Side-chain substitutions in a nanobody against Trichinella actin-1-like protein

The target is the actin-1-like protein of Trichinella.

Target sequence: MDPDSTRPVVIDNGSGVLKAGFAGDDAPISVFPSIIGRPRYQGVLIGMAEKSSYVGDEAQNMRGLLTLKYPIEHGIVTNWDDMELLWHHTFYNEMRVAPPFVCD

Starting nanobody, numbered sequentially rather than by an antibody scheme: QVKLQESGGGLVQPGESLTLSCAVSVRVSSLNGAGWYRQAPGKQREMVASIYRSGKIPYLDSVKGRFTVSRDNTKNTVKLQMNSLKPEDTAIYYCNALLMSGTISVAYWGQGTQVTVSS

Backbone model:
Amino acid sequence: MDPDSTRPVVIDNGSGVLKAGFAGDDAPISVFPSIIGRPRYQGVLIGMAEKSSYVGDEAQNMRGLLTLKYPIEHGIVTNWDDMELLWHHTFYNEMRVAPPFVCD
Amino acid sequence: QVKLQESGGGLVQPGESLTLSCAVSVRVSSLNGAGWYRQAPGKQREMVASIYRSGKIPYLDSVKGRFTVSRDNTKNTVKLQMNSLKPEDTAIYYCNALLMSGTISVAYWGQGTQVTVSS
């Protein structure tokens, strides 16, 4: 097992853009919009499986169909459920793959 | 600064149960999230179960109904009860804790404990 697999993950959400990386690194390995999107009304996404919420780039790409919210505004968490969705997305979708340098 | 130490891993036969425990160096009630991830050889690390401050407790679909994550505020631990274990559950299990300060969140990991399920 690679000892780097236990390094802390740091998430900086101070600019409306989420930056996630490992403690001690010079640069983040994942950067995406710090937003949650929910469909404006029922059935807005015809022809695809509609999710109850969308996060980050996916939400930004579909912003015309969604009501967008920022989980942190002015340094304060606006909604803890939204904040959890943001953390979940970060850990399971952006950071869940062992980084390539860990496999090297 | 949060330190995590897993215990309770081992070798068991299919169908048996095992309880993992994670000692936390800060009050477990102060964490924004805590839970368990696992990694099998040659595979990506995956979330097994998490408890968030919001009260949500997501589980990996393949362990729903068999595994239960909980917090013990008195012993200051995070536990994973694993029932009906299968060979596919063989992995190193990592405790995970999330703490937010201002707009910065940090996720900490333990060193891992091996769980092996073989007939």

Every structure and outcome described here is a computed prediction, and none rests on a binding measurement.

(1) The first mutant changes Lys56 to Arg in CDR2 of the nanobody, and predicted binding stays about the same. Lysine lies against the target's Asp81 and forms a salt bridge with Glu84, whereas arginine keeps the positive charge but only grazes these residues and Leu85. The salt bridge therefore seems to contribute little. The starting design remains the incumbent, the best design so far, on which each mutant is built and against which it is judged.

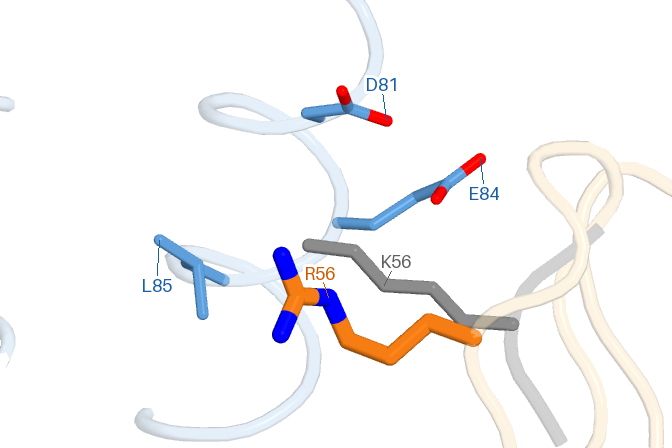
Lys56 to Arg beside the target's Asp81, Glu84 and Leu85, with the old side chain in gray, the new one in orange and target residues in blue. Dashes in these pictures mark polar contacts in a single prediction; the discussion ignores those that don't recur across predictions.

(2) Changing Ala107 to Tyr in CDR3 leaves the modelled interaction essentially unchanged. Both residues form a backbone hydrogen bond with the target's Val9 and touch Phe91. Tyrosine also reaches Ile11 and Trp87 and hydrogen bonds to the Trp87 backbone, while the nanobody's Tyr37 loses contact with the target's Tyr92. There is room for a ring, but the added contacts bring no net benefit, and alanine stays.

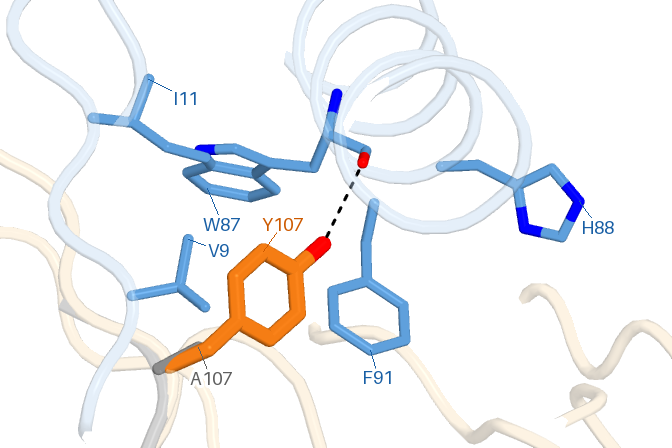
Ala107 to Tyr with the target's Val9, Ile11, Trp87 and Phe91.

(3) Val106 to Thr, in CDR3, makes no appreciable difference to predicted binding. Valine only skims the target's Pro8, Val9 and Val10, and threonine skims the first two. Exchanging a methyl group for a hydroxyl probably matters little in a side chain so lightly engaged. The incumbent stands.

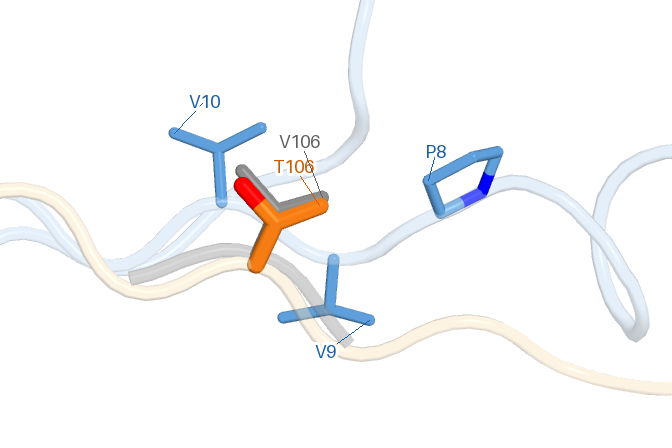
Val106 to Thr near the target's Pro8, Val9 and Val10.

(4) With Ile104 to Val, also in CDR3, the modelled interaction again holds steady. Either side chain rests against the target's Asp12, so the extra carbon of isoleucine appears dispensable. The nanobody's Tyr37 loses its contact with the target's Tyr92, at no evident cost. Isoleucine is retained.

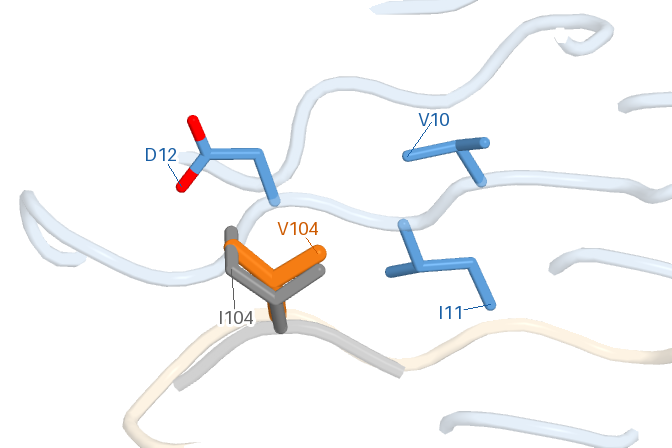
Ile104 to Val alongside the target's Val10, Ile11 and Asp12.

(5) Ala107 to Leu gives a predicted gain. Like alanine, leucine holds the backbone hydrogen bond to the target's Val9 and lies against Phe91, so the identity of its partners does not explain the result. A larger, flexible aliphatic group may cover the phenyl ring more fully than a methyl does, although the neutral tyrosine mutant shows that size alone is insufficient. This mutant becomes the incumbent.

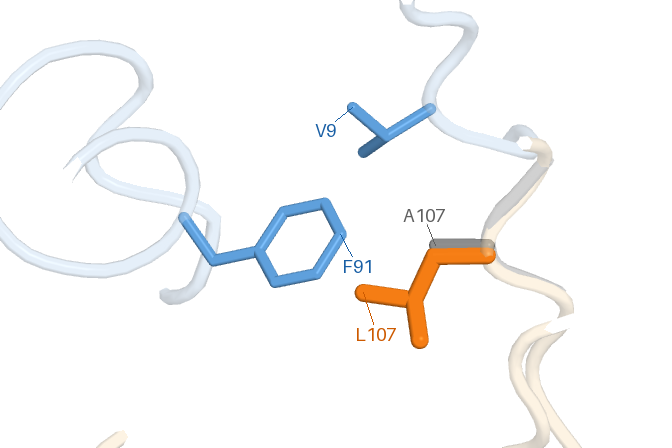
Ala107 to Leu with the target's Val9 and Phe91.

(6) Replacing Asn32 with Tyr in CDR1 produces neither a predicted gain nor a loss. Asparagine touches the target's Trp87, and tyrosine extends the contact to Trp80. An aromatic ring is a chemically reasonable neighbour for two tryptophans, yet the wider contact earns nothing here, and the substitution is set aside.

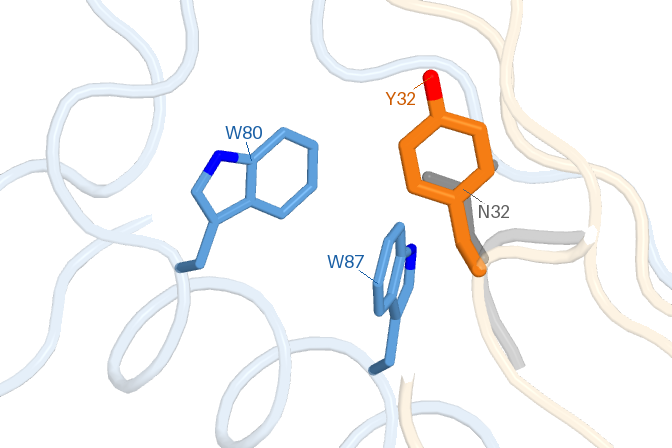
Ser-flanked CDR1 is not drawn in detail in this view of Asn32 to Tyr with the target's Trp80 and Trp87.

(7) Ser105 to Asn, in CDR3, causes a large predicted loss. Serine pairs its backbone with that of the target's Ile11, while its side chain sits against Trp87 and hydrogen bonds to it. With asparagine, the nanobody has no reliably predicted placement on the target, so no new contacts can be described. The larger amide may not fit where the small hydroxyl does. Serine stays.

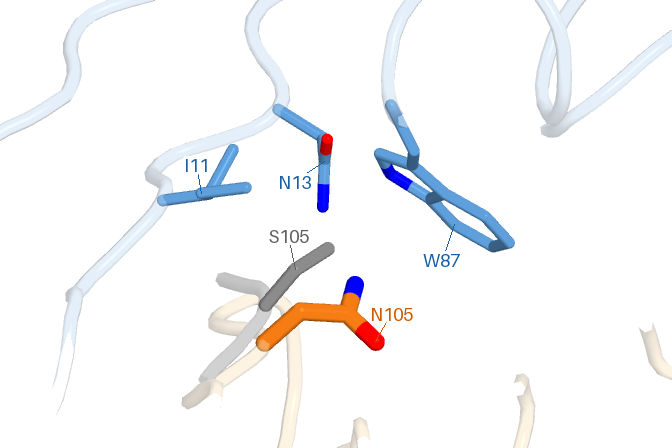
Ser105 to Asn with the target's Ile11, Asn13 and Trp87.

(8) The mutant carrying Arg53 to Lys in CDR2 is predicted to bind about as well as the incumbent. Each side chain makes only glancing contact with the target's Glu84. The charge is conserved and the contact marginal, which plausibly accounts for the indifference. Arginine is kept.

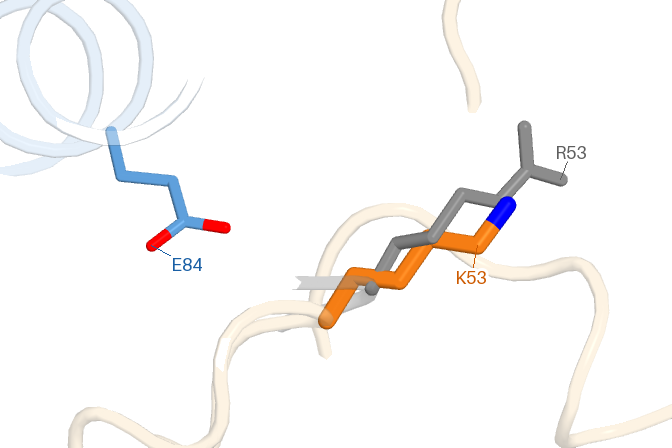
Arg53 to Lys near the target's Glu84.

(9) When Pro58 is changed to Phe in CDR2, the modelled interaction gets stronger. Proline has no consistent partner, whereas phenylalanine reaches His88 on the target's helix, and this new contact between rings is a plausible source of the gain. Elsewhere, the nanobody's Lys56 meets the target's Leu85, its Met100 exchanges Ile72 for Asn13, and its Thr103 adds a hydrogen bond from its backbone to Asn13. Phe58 joins Leu107 in the incumbent.

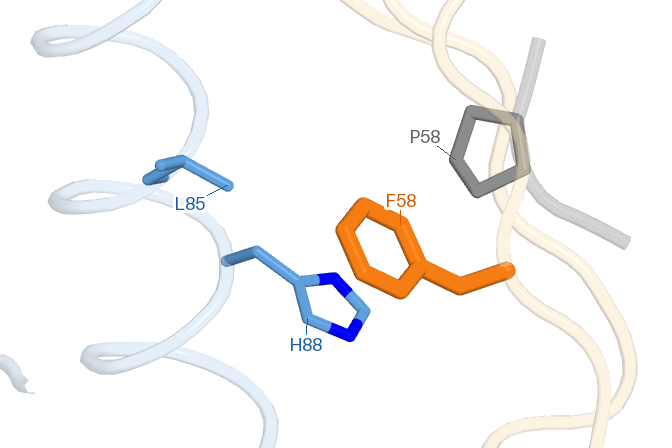
Pro58 to Phe beside the target's Leu85 and His88.

(10) Tyr52 to Lys, in CDR2, brings a large predicted gain. Tyrosine lies against the target's Glu84 and His88 and hydrogen bonds to the histidine. Lysine instead forms a salt bridge with Glu84 and also contacts Phe101, a pairing that suits its charged tip and hydrocarbon stem.

The binding pose shifts as well. The nanobody's Gly35 and Tyr37 gain hydrogen bonds to the backbone of the target's Pro100 and Pro99, respectively, and its Met47 moves from Tyr92 to Phe101. Its Arg53 and Ser54 give up backbone hydrogen bonds to Glu84. The gain may thus owe as much to engagement of the target's proline-rich loop as to the salt bridge. Lys52 is carried forward.

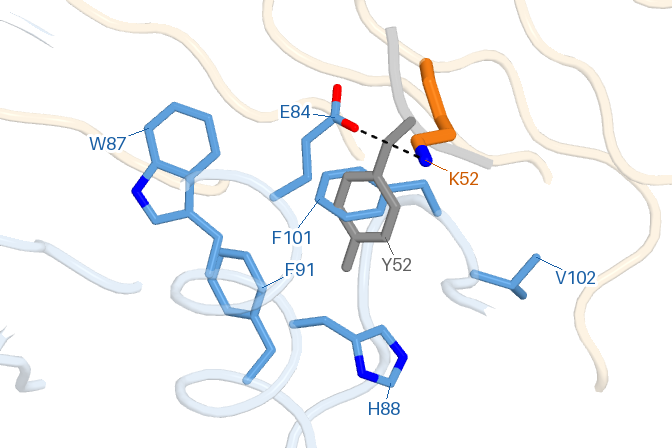
Tyr52 to Lys with the target's Glu84, His88 and Phe101.

(11) Gly35 to Ala, in CDR1, leaves predicted binding where it was. Glycine forms a backbone hydrogen bond with the target's Pro100. Alanine leans against that proline instead, and the bond passes to the neighbouring Ala34 of the nanobody, while its Ser50 loses contact with the target's Phe101. The small rearrangement appears to balance out, and glycine remains.

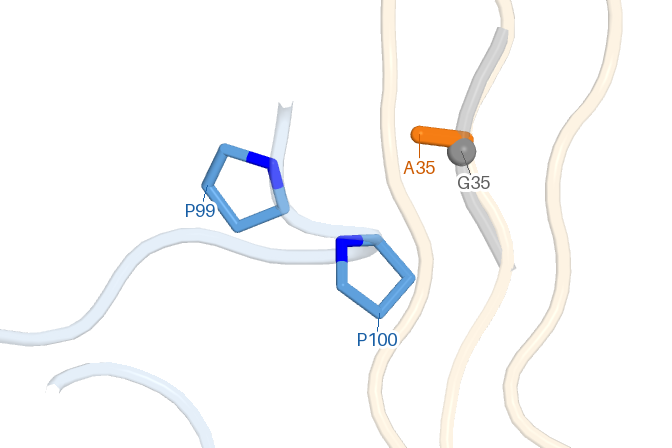
Gly35 to Ala next to the target's Pro99 and Pro100.

(12) Ile104 to Val, now made in the shifted pose, is once more neutral for the modelled interaction. Isoleucine rests on the target's Asp12, while valine merely brushes Val10, Ile11 and Asn13. The Asp12 contact can apparently be given up without cost. The incumbent is unchanged.

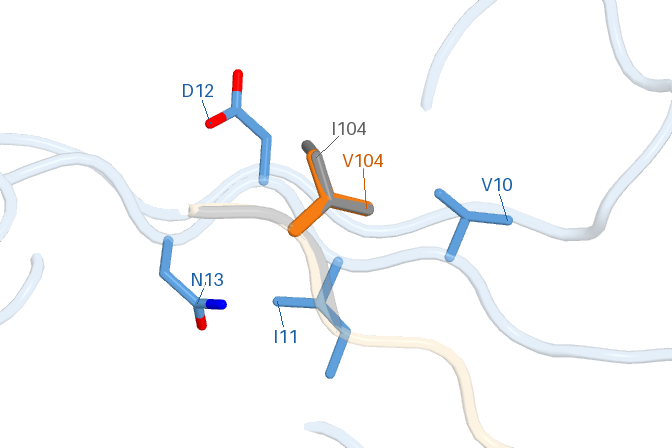
Ile104 to Val along the target's strand from Val10 to Asn13.

(13) The Ser105 to Trp mutant is predicted to bind far more weakly. In the incumbent, serine makes a backbone hydrogen bond with the target's Ile11 and a further hydrogen bond to Asn13. Tryptophan keeps the first, loses the second, and presses against Val77, Met83 and Trp87. Although these hydrophobic neighbours look suitable for an indole ring, both larger residues tried here fare badly, which suggests a need for serine's compactness and well-placed hydroxyl. The substitution is discarded.

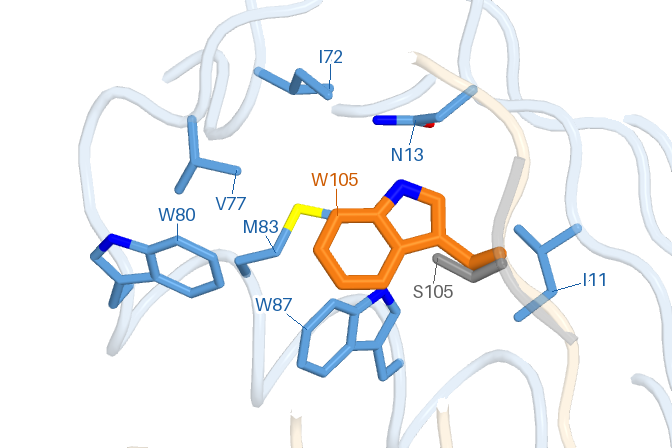
Ser105 to Trp among the target's Ile11, Asn13, Val77, Met83 and Trp87.

(14) Tyr108 to Phe, in CDR3, has no notable effect on predicted binding. Both rings lie against the target's Pro8, a common arrangement between aromatic residues and proline. The hydroxyl seems to add nothing, but its removal offers no advantage either, so tyrosine stays.

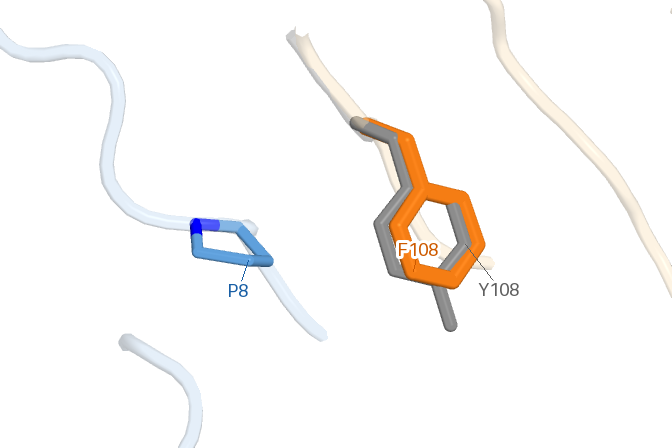
Tyr108 to Phe against the target's Pro8.

(15) Repeating Lys56 to Arg on the present incumbent leaves the modelled interaction about as strong as before. Lysine now forms a salt bridge with the target's Asp104, and arginine finds no lasting partner. In both poses, then, this position loses a salt bridge without evident penalty, perhaps because water competes well for the charges. Lysine is retained.

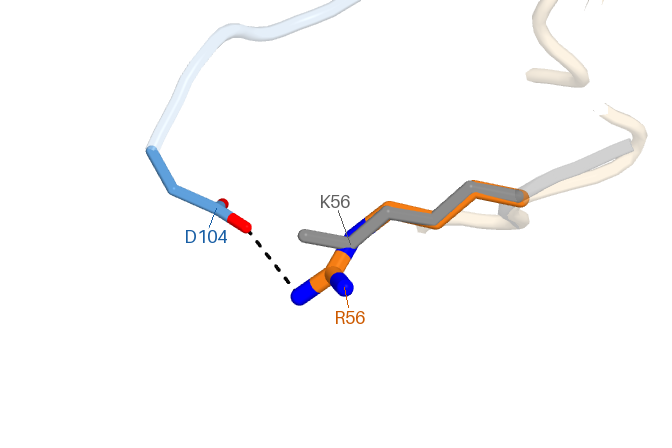
Lys56 to Arg near the target's Asp104.

(16) With Leu98 to Val in CDR3, the modelled interaction gets much weaker. Leucine lies against the target's Trp87 and Phe91, whereas valine leaves both and touches Phe101 and Cys103. The nanobody's Ser105 gains contact with Trp87, but its Gly35 loses the backbone bond to the target's Pro100 and its Arg53 parts from Trp80. Valine is hydrophobic too, so the likely fault is its shorter reach and its branching close to the backbone. Leucine is kept.

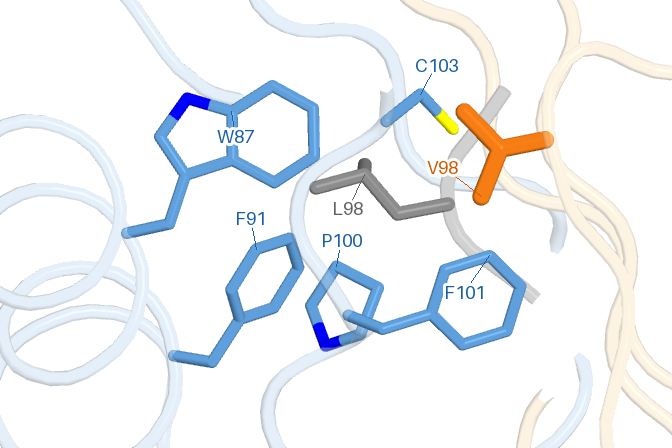
Leu98 to Val with the target's Trp87, Phe91, Phe101 and Cys103.

(17) Reverting Leu107 to Ala results in a predicted loss. Alanine preserves the backbone bond to the target's Val9 and the contact with Phe91, but lacks leucine's contact with Pro100. Among other adjustments, the nanobody's Leu98 now touches that proline, the backbone bond to it moves from Gly35 to Ala34, and Ser50 and Arg53 lose the target's Phe101 and Trp80, respectively. Leucine outperforms alanine in both poses, consistent with better filling of the hydrophobic space beside Phe91, and it remains in place.

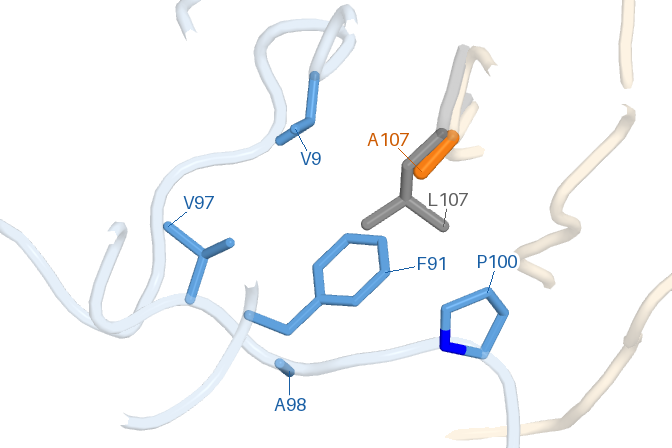
Leu107 to Ala with the target's Val9, Phe91 and Pro100.

(18) Ile104 to Arg leaves predicted binding essentially level. Arginine might be expected to pair with the target's Asp12, which isoleucine touches, but it lies against Val10 and forms no salt bridge. The nanobody's Ala34 also gains a backbone bond to the target's Pro100, without net benefit. Tolerance of both valine and arginine suggests that this side chain matters little, and isoleucine stays.

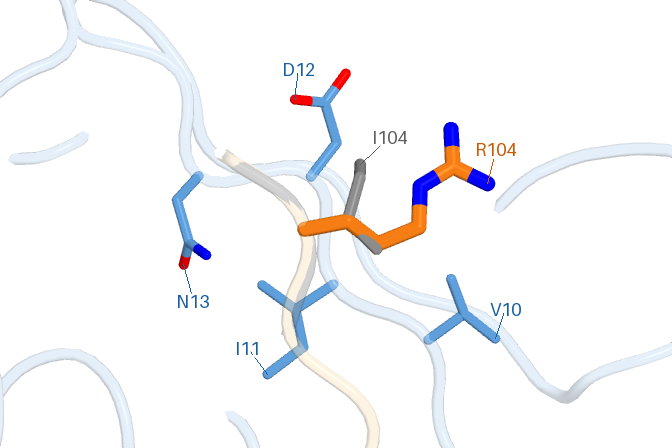
Ile104 to Arg beside the target's Val10 and Asp12.

(19) Leu98 to Gly leads to a large predicted loss. Without a side chain, the position gives up the target's Trp87 and Phe91 and makes no stable contact in their place. The pose shifts, separating the nanobody's Asn32 from Trp87 and its Arg53 from Trp80, and breaking the Gly35 backbone bond to the target's Pro100. Taken with the valine mutant, this suggests that leucine anchors the surrounding interface. The incumbent is retained.

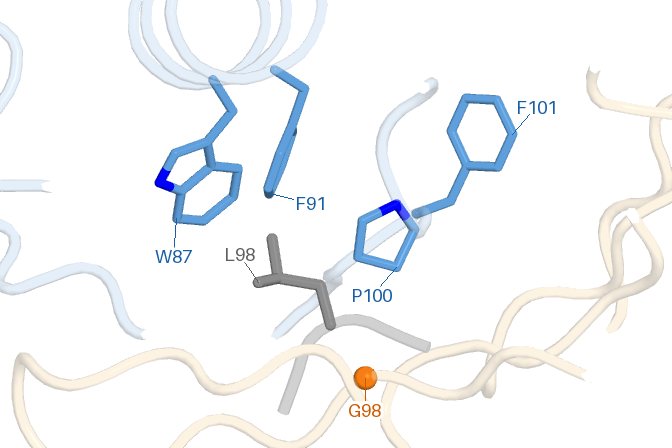
Leu98 to Gly with the target's Trp87, Phe91, Pro100 and Phe101.

The best design overall carries Ala107 to Leu, Pro58 to Phe and Tyr52 to Lys. It is predicted to bind far more tightly than the starting nanobody, and its interface is modelled with confidence.

Final sequence: QVKLQESGGGLVQPGESLTLSCAVSVRVSSLNGAGWYRQAPGKQREMVASIKRSGKIFYLDSVKGRFTVSRDNTKNTVKLQMNSLKPEDTAIYYCNALLMSGTISVLYWGQGTQVTVSS

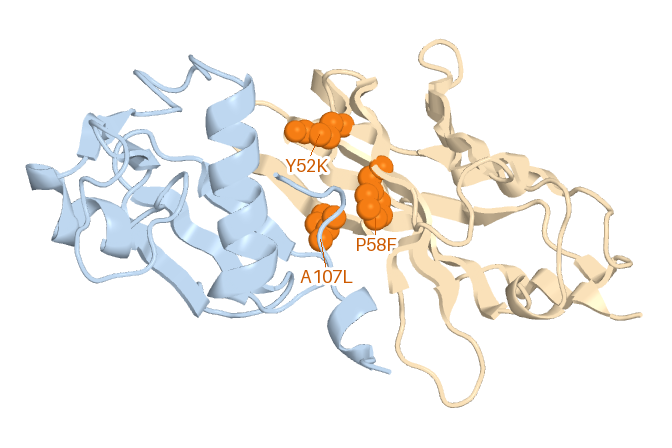
The whole final complex, with the target in pale blue, the nanobody in pale orange and the side chains that differ from the start as orange spheres.

The predictions favor a binder whose CDR3 runs along the target's strand, with backbone hydrogen bonds from binder positions 103, 105 and 107 to Asn13, Ile11 and Val9. On this segment they favor a small serine at 105 and leucine at 107, the latter against the target's Phe91 and Pro100. Leucine is also preferred at binder position 98, where it reaches both Trp87 and Phe91 of the target.

In CDR2, the predictions favor lysine at 52, paired with the target's Glu84, in a pose that brings the binder's Gly35, Tyr37 and Met47 onto the loop from Ala98 to Val102. Phenylalanine is preferred to proline at binder position 58, although that comparison precedes the shift in pose, and the ring ends up against the target's Val102 rather than His88.

The changes to avoid, on these predictions, are enlarging the binder's Ser105 and shortening its Leu98 or Leu107. Binder positions 32, 35, 53, 56, 104, 106 and 108 tolerate the substitutions tried but show no predicted gain from them, even where a larger side chain touches more of the target.